# Shaping a nanobody around a glutamate and its greasy neighbours

A glutamate sits on a strand of the DUF6916 family protein from Sphingorhabdus sp., an acidic side chain with valine, isoleucine and tyrosine close by. This patch was the site for a 113-residue nanobody. The structures and binding effects described here were all computed, and none was measured.

Target sequence: MSDSEIPFRPMLLEEFTPLLGRVFSADCEPKAAEISLVEAYPLRENAYANRPPFMLIFHSSPEVFLVEGVYVLRCANWGPDRIAIAPIMAPANGMPGQYYQAVFS

Starting nanobody: QVQLQESGGGLVQAGGSLRLSCAASGNTDSIYSMGWYRQAPGKEREFVAAITWDGSTNYADSVKGRFTISRDNAKNTVYLQMNSLKPEDTAVYYCASGLFFYWGQGTQVTVSS

Structure prediction before any mutation:
Amino acid sequence: MSDSEIPFRPMLLEEFTPLLGRVFSADCEPKAAEISLVEAYPLRENAYANRPPFMLIFHSSPEVFLVEGVYVLRCANWGPDRIAIAPIMAPANGMPGQYYQAVFS
Amino acid sequence: QVQLQESGGGLVQAGGSLRLSCAASGNTDSIYSMGWYRQAPGKEREFVAAITWDGSTNYADSVKGRFTISRDNAKNTVYLQMNSLKPEDTAVYYCASGLFFYWGQGTQVTVSS
């Protein structure tokens, strides 16, 4: 199945907690980028949510820069699946590089 | 600010065991995951193990079955039980919270053959 035929699907935090620390491959040009899953946590739930909301944080080396967008990610036996990510500011005193968030609400 | 302090490193014979500890202090409200990385001389830092707030664990293939990560949420402390140690486990071991957000100073583990 080509990357453009991968449908969006609902995801749960529990898919990602076993992958903490792993490197994901993000399909992009000119070659796939490597981003590491460095945090995965629940967000504040409310009565109107269709699923428990959560956050993923990814990190990459400084030479990798992904613009906000939807990427096909792969990691070991997980994926390929579509995830929307957006760049965020690096935390103070954090590892140098680029950081990204994926919010699931 | 979060501060991480590792302890428990040392010199041990191959086949032996060590238990590393990492205590987190400061503003720990946003700590959901903790883990361990290691760096041997002349090598890149590599992932060892991680544990999430819900107790889910993940291990590098090289340590599965020999190392066990655990967490005491009341003490904001994570432990790495290292069994069946091999000389290739020799490295500085770093505790991390948010895996790349906060890091400790490291503790040396040396496994002699």

Numbering runs sequentially along each chain, without an antibody scheme. Each step altered the template, meaning the best design so far.

## Glu39 and the surface around Val38

Step 1 was Ser33Arg + Ser56Ile + Phe100Ile. The binder's Ser33 had hydrogen-bonded to that glutamate, the target's Glu39, and Ser56 to target Thr17, while Phe100 lay against target Val38, His59 and Met95. The trio weakened predicted affinity. No reliable pose emerged, but arginine may have been too long for a serine's place, despite its complementary charge.

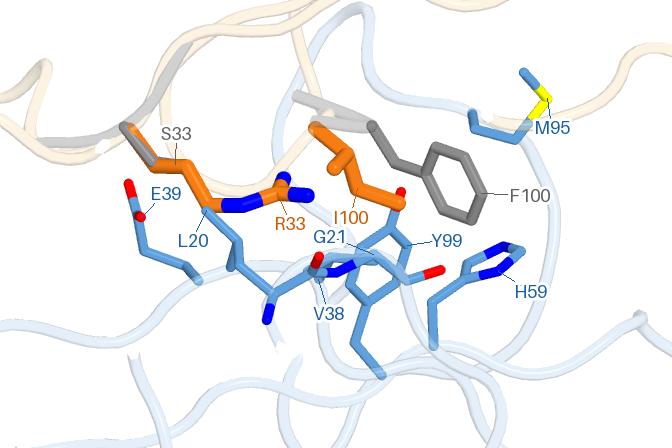
Phe100Ile and Ser33Arg overlaid on the template's pose near target Val38, Glu39 and Met95, with old side chains gray, new ones orange and target residues blue. Here and below, any dashes link polar atoms that lie close in one sampled model; only those that persist from model to model count as bonds in the text.

Step 2, Thr52Ser + Phe100Tyr, changed a CDR2 threonine resting on target Thr17 and the same CDR3 phenylalanine. With both included, the binder was predicted to far outbind the template, and it became the new one. Ser52 hydrogen-bonded to Thr17's backbone, the binder's Asp54 also engaged Thr17, and Tyr100 reached target Val38, Glu39, Ile57, Pro91 and Tyr99. A ring with a polar tip plausibly suited that mixed surface, though either change could have driven the gain.

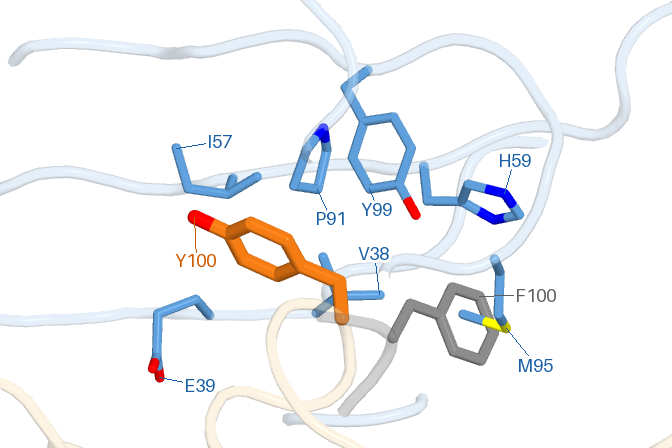
Phe100Tyr among target Val38, Glu39, Ile57, Pro91 and Tyr99.

Step 3 tried Ser56Met + Tyr100Val, replacing that tyrosine and a serine that touched target Thr17 and Pro18. Against the template, this was a likely tie on binding and was not kept. Met56 preserved the packing without the hydrogen bond. Val100 formed a backbone hydrogen bond with target Met95, and Ser33 gained contacts, perhaps offsetting the missing ring.

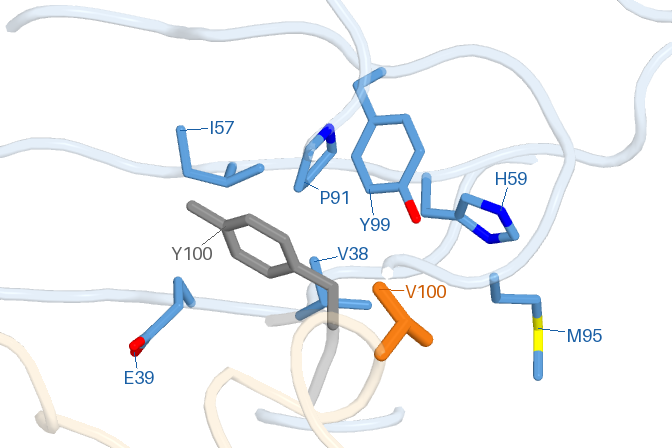
Tyr100Val near target Val38, His59, Met95 and Tyr99.

## CDR2 along Thr17 to Arg22

Step 4 was Ser56Asn + Asn58Tyr. Ser56 had bonded to target Thr17, and Asn58 to target Arg22 and the backbone of Leu20. Predicted affinity fell sharply. The complex could not be modelled with confidence; a bulky ring may have been unable to replace the amide's close hydrogen bonds.

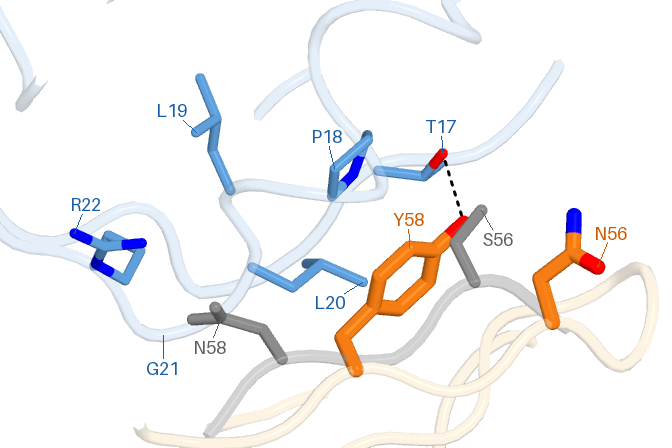
Asn58Tyr and Ser56Asn beside target Thr17, Leu20 and Arg22.

Step 5, Asn58Asp + Leu99Val, changed the same asparagine and a CDR3 leucine lying on target Leu20 and Val38. This binder was expected to fall far short of the template, and had no dependable pose. Aspartate might suit Arg22, but it cannot donate a hydrogen bond to a backbone carbonyl as asparagine can. The valine may also have contributed.

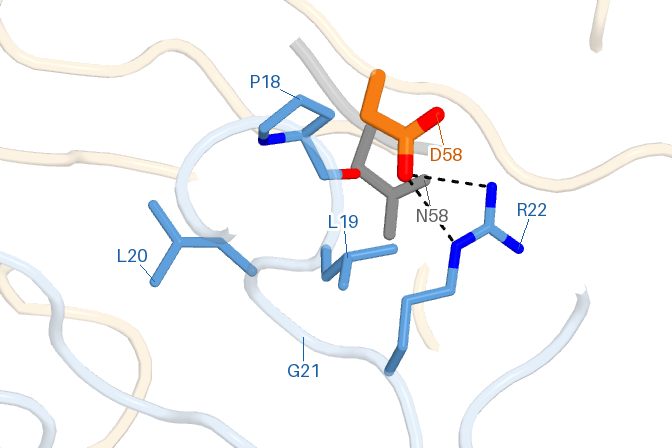
Asn58Asp next to target Leu20, Gly21 and Arg22.

## The strand from Val38 to Pro42

Step 6 paired Tyr32Phe + Asp54Ser. Tyr32 in CDR1 had leaned on target Tyr41 and Pro42, and Asp54 had bonded to Thr17. The computed result was about level with the template, which stayed. Phe32 still met Tyr41, while Ser54 made no lasting contact, suggesting that neither the hydroxyl nor the aspartate was essential.

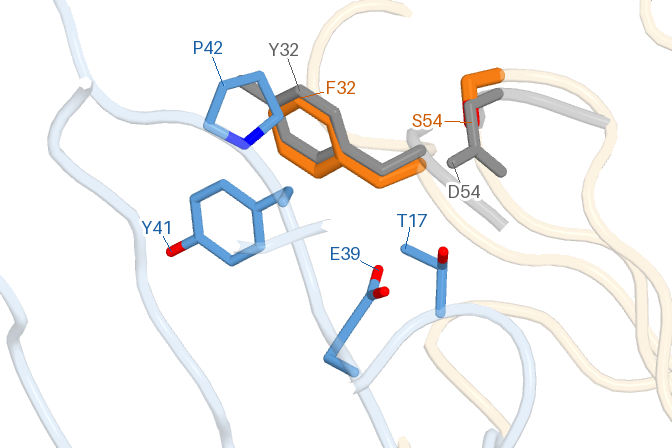
Tyr32Phe and Asp54Ser with target Thr17, Tyr41 and Pro42.

Step 7 was Tyr59Arg + Leu99Gly. The binder's Tyr59 had only grazed target Arg22, whereas Leu99 had covered Leu20 and Val38. The pair improved predicted affinity and was carried forward. Arg59 remained peripheral, but Gly99 made a backbone-to-backbone hydrogen bond with Val38. Shedding the side chain probably let CDR3 approach the strand more closely.

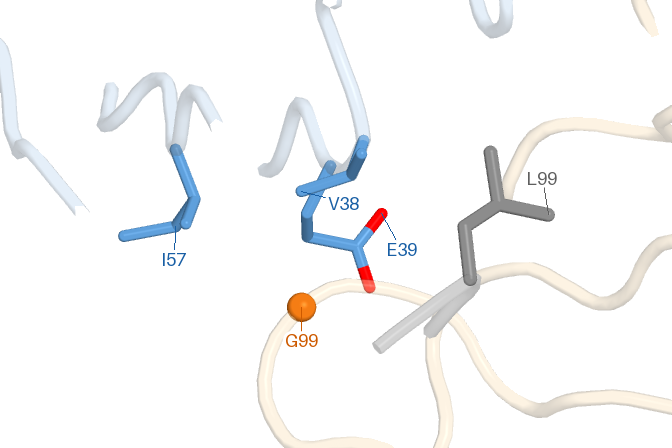
Leu99Gly by target Val38, Glu39 and Ile57, with the old binder overlaid on the new pose.

Step 8, Tyr32Trp + Gly98Lys, enlarged the ring on target Tyr41 and a glycine that brushed Val38 and Glu39. With these changes, the binder was predicted to underperform the template. Trp32 touched Tyr41 and Pro42, and Lys98 hardly met Glu39, so no salt bridge appeared. The contacts did not explain the loss.

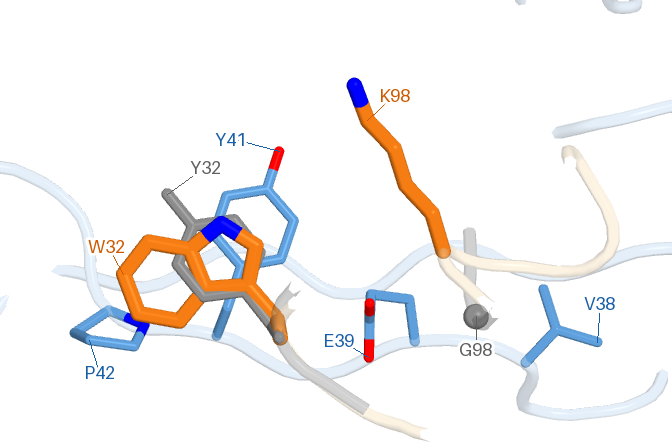
Tyr32Trp and Gly98Lys along target Val38, Glu39, Tyr41 and Pro42.

Step 9 combined Ser33Lys + Trp53Val + Gly99Arg. Ser33 had bonded to target Glu39, Trp53 had rested on Leu13 and Pro42, and Gly99 had paired with Val38. The modelled result was a heavy loss, without a trustworthy pose. Long side chains at 33 and 99 could have crowded the strand.

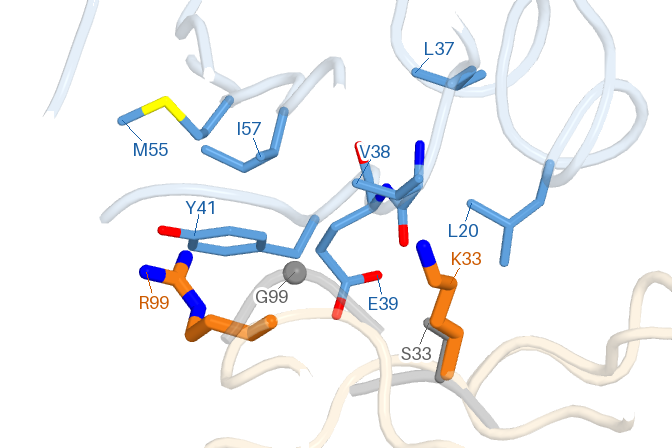
Gly99Arg and Ser33Lys overlaid on the template's pose near target Leu20, Val38 and Glu39.

## Tyr41 and the loop around Met95

Step 10 was Tyr32Lys + Phe101Trp + Tyr102Met. Tyr32 had touched target Tyr41, Phe101 had touched Val38 and Met95, and Tyr102 had no stable partner. Predicted affinity dropped steeply. Yet Lys32 reached Glu39 and Tyr41, Trp101 spread over the loop and hydrogen-bonded to target Tyr99, and Met102 met Asn93. These added contacts left the drop unexplained, though losing the ring at 32 was one possible cause.

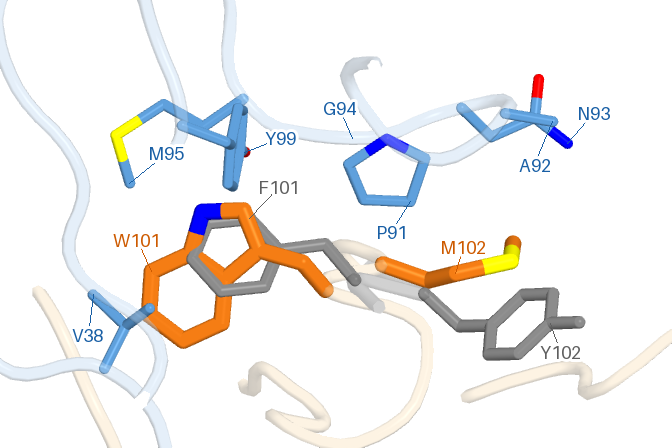
Phe101Trp and Tyr102Met near target Asn93, Gly94, Met95 and Tyr99.

Step 11, Tyr32Phe + Ser33Arg, revisited the binder's contacts with target Tyr41 and Glu39. This design was expected to trail the template badly, and no convincing pose was found. Since Phe32 had been tolerated in step 6, arginine was the likelier cause.

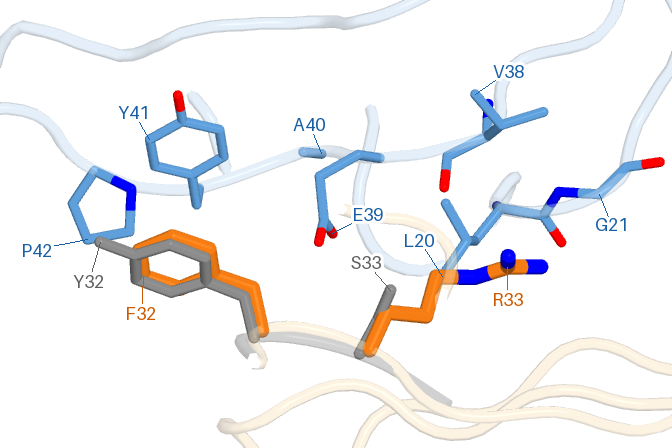
Ser33Arg and Tyr32Phe overlaid on the template's pose beside target Glu39, Tyr41 and Pro42.

Step 12 was Trp53Arg + Arg59Gln + Phe101Leu. Trp53 had covered target Leu13 and Pro42, Arg59 had skimmed Arg22, and Phe101 had lain on Val38 and Met95. The trio was a likely win on binding and became the template. Arg53 and Gln59 had no steady contacts, and Leu101 only grazed Pro91. Elsewhere, binder Tyr32 gained target Leu13, Phe47 gained Leu20, and Tyr100 regained Ile57, so removing two large rings may have let the rest settle.

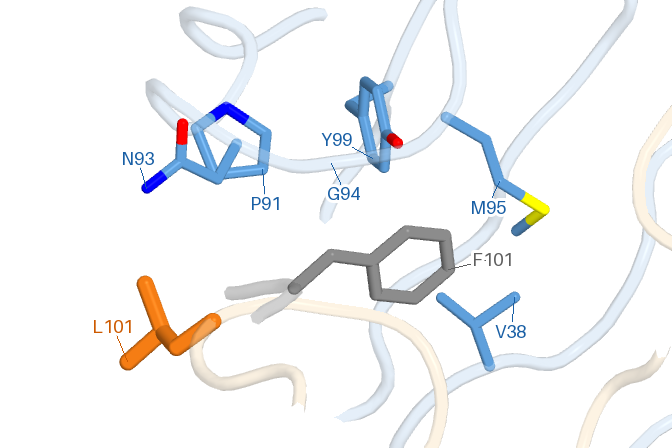
Phe101Leu near target Val38, Pro91 and Met95.

## The Ile57 and Leu20 patches

Step 13, Ser97Tyr + Tyr100Ile, replaced a serine at the fringe of target Glu39 and the tyrosine spanning Glu39, Ile57, Pro91 and Tyr99. It greatly weakened predicted affinity. Tyr97 found no steady partner, and Ile100 touched only Met95 and Tyr99. Shorter reach may have mattered, although valine's tie in step 3 suggested that context did too.

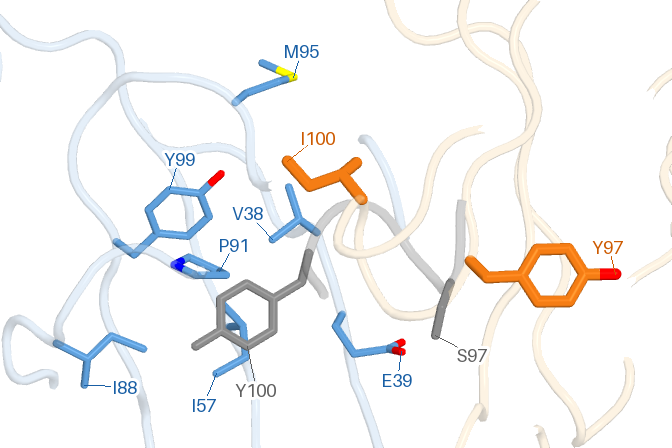
Tyr100Ile and Ser97Tyr with target Glu39, Ile57, Met95 and Tyr99.

Step 14 was Ala50Phe + Asp54Gly + Ser56Thr. Ala50 had sat against target Leu20, while the other two bonded to Thr17. The binder was predicted to do far worse than the template, and its pose was uncertain. Positions 54 and 56 had tolerated other changes, making a ring in alanine's small space the main suspect.

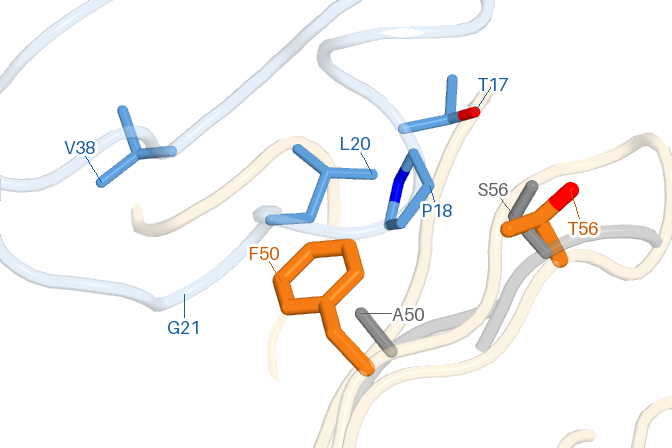
Ser56Thr and Ala50Phe near target Thr17, Pro18 and Leu20.

Step 15, Tyr32Glu + Tyr100Phe, changed the tyrosine on target Leu13, Tyr41 and Pro42 and the one reaching Ile57. The computed outcome was a large loss. Glu32 kept only Tyr41, and Phe100 shifted toward Val38, His59 and Met95, much as at the start. An acid probably suited the greasy patch near Glu39 poorly, but the two effects could not be separated.

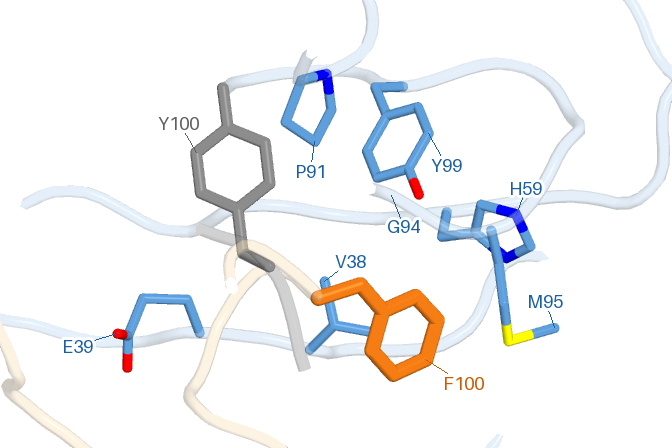
Tyr100Phe among target Val38, His59, Met95 and Tyr99.

## CDR1 and CDR3 beside the strand

Step 16 was Tyr32Leu + Gly99Arg, altering the ring on target Leu13, Tyr41 and Pro42 and the glycine paired with Val38. Predicted affinity was much weaker, with no credible pose. As in step 9, Arg99 may have obstructed the backbone's approach, and leucine lacked tyrosine's flat face.

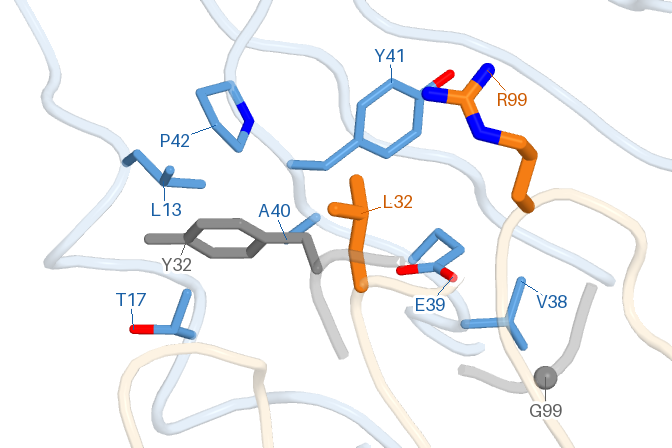
Tyr32Leu and Gly99Arg near target Leu13, Val38, Tyr41 and Pro42.

Step 17, Gly98Val + Tyr100Leu, changed the glycine skirting target Val38 and Glu39 and the tyrosine reaching Ile57 and Pro91. The binder was expected to underperform the template. Val98 scarcely touched Glu39, and Leu100 met only Val38 and Met95. A new hydrogen bond from Gly99's backbone to Glu39 apparently did not compensate.

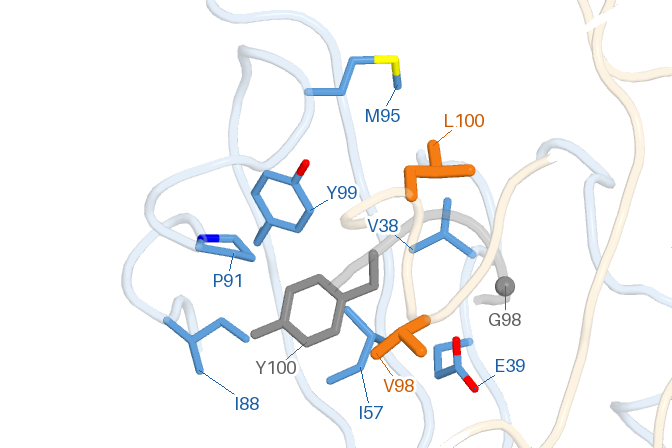
Tyr100Leu and Gly98Val with target Val38, Glu39, Ile57 and Met95.

## What this target wants

The best design came from step 12 and carried Thr52Ser + Trp53Arg + Tyr59Gln + Leu99Gly + Tyr100Phe's reverse, Phe100Tyr, along with Phe101Leu. It was predicted to bind far better than the start, with a confidently modelled interface.

Final nanobody: QVQLQESGGGLVQAGGSLRLSCAASGNTDSIYSMGWYRQAPGKEREFVAAISRDGSTNQADSVKGRFTISRDNAKNTVYLQMNSLKPEDTAVYYCASGGYLYWGQGTQVTVSS

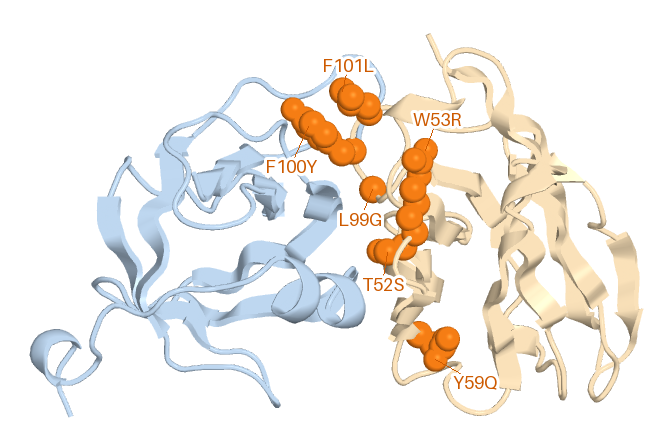
The whole final complex, with the target pale blue, the binder pale orange and side chains that differ from the start as orange spheres.

The predictions favored tyrosine at binder position 100 to span target Glu39, Ile57, Pro91 and Tyr99, and glycine at 99 to pair with Val38's backbone. They favored a tyrosine-sized ring at 32 against Tyr41 and a small serine at 33 for Glu39. In CDR2, they favored alanine at 50 and asparagine at 58 beside Leu20, with small polar residues at 52, 54 and 56 around Thr17, though 54 and 56 allowed some variation. Framework Tyr37, Arg45 and Trp103 rested on target Met95, and Phe47 on Leu20, but these were never varied.

Because changes always came in groups, each preference is an inference. The predictions argued against long basic side chains at 33 or 99, charge at 32, bulk at 50, and replacing Asn58 or Gly98. Large rings at 53 and 101 appeared unnecessary.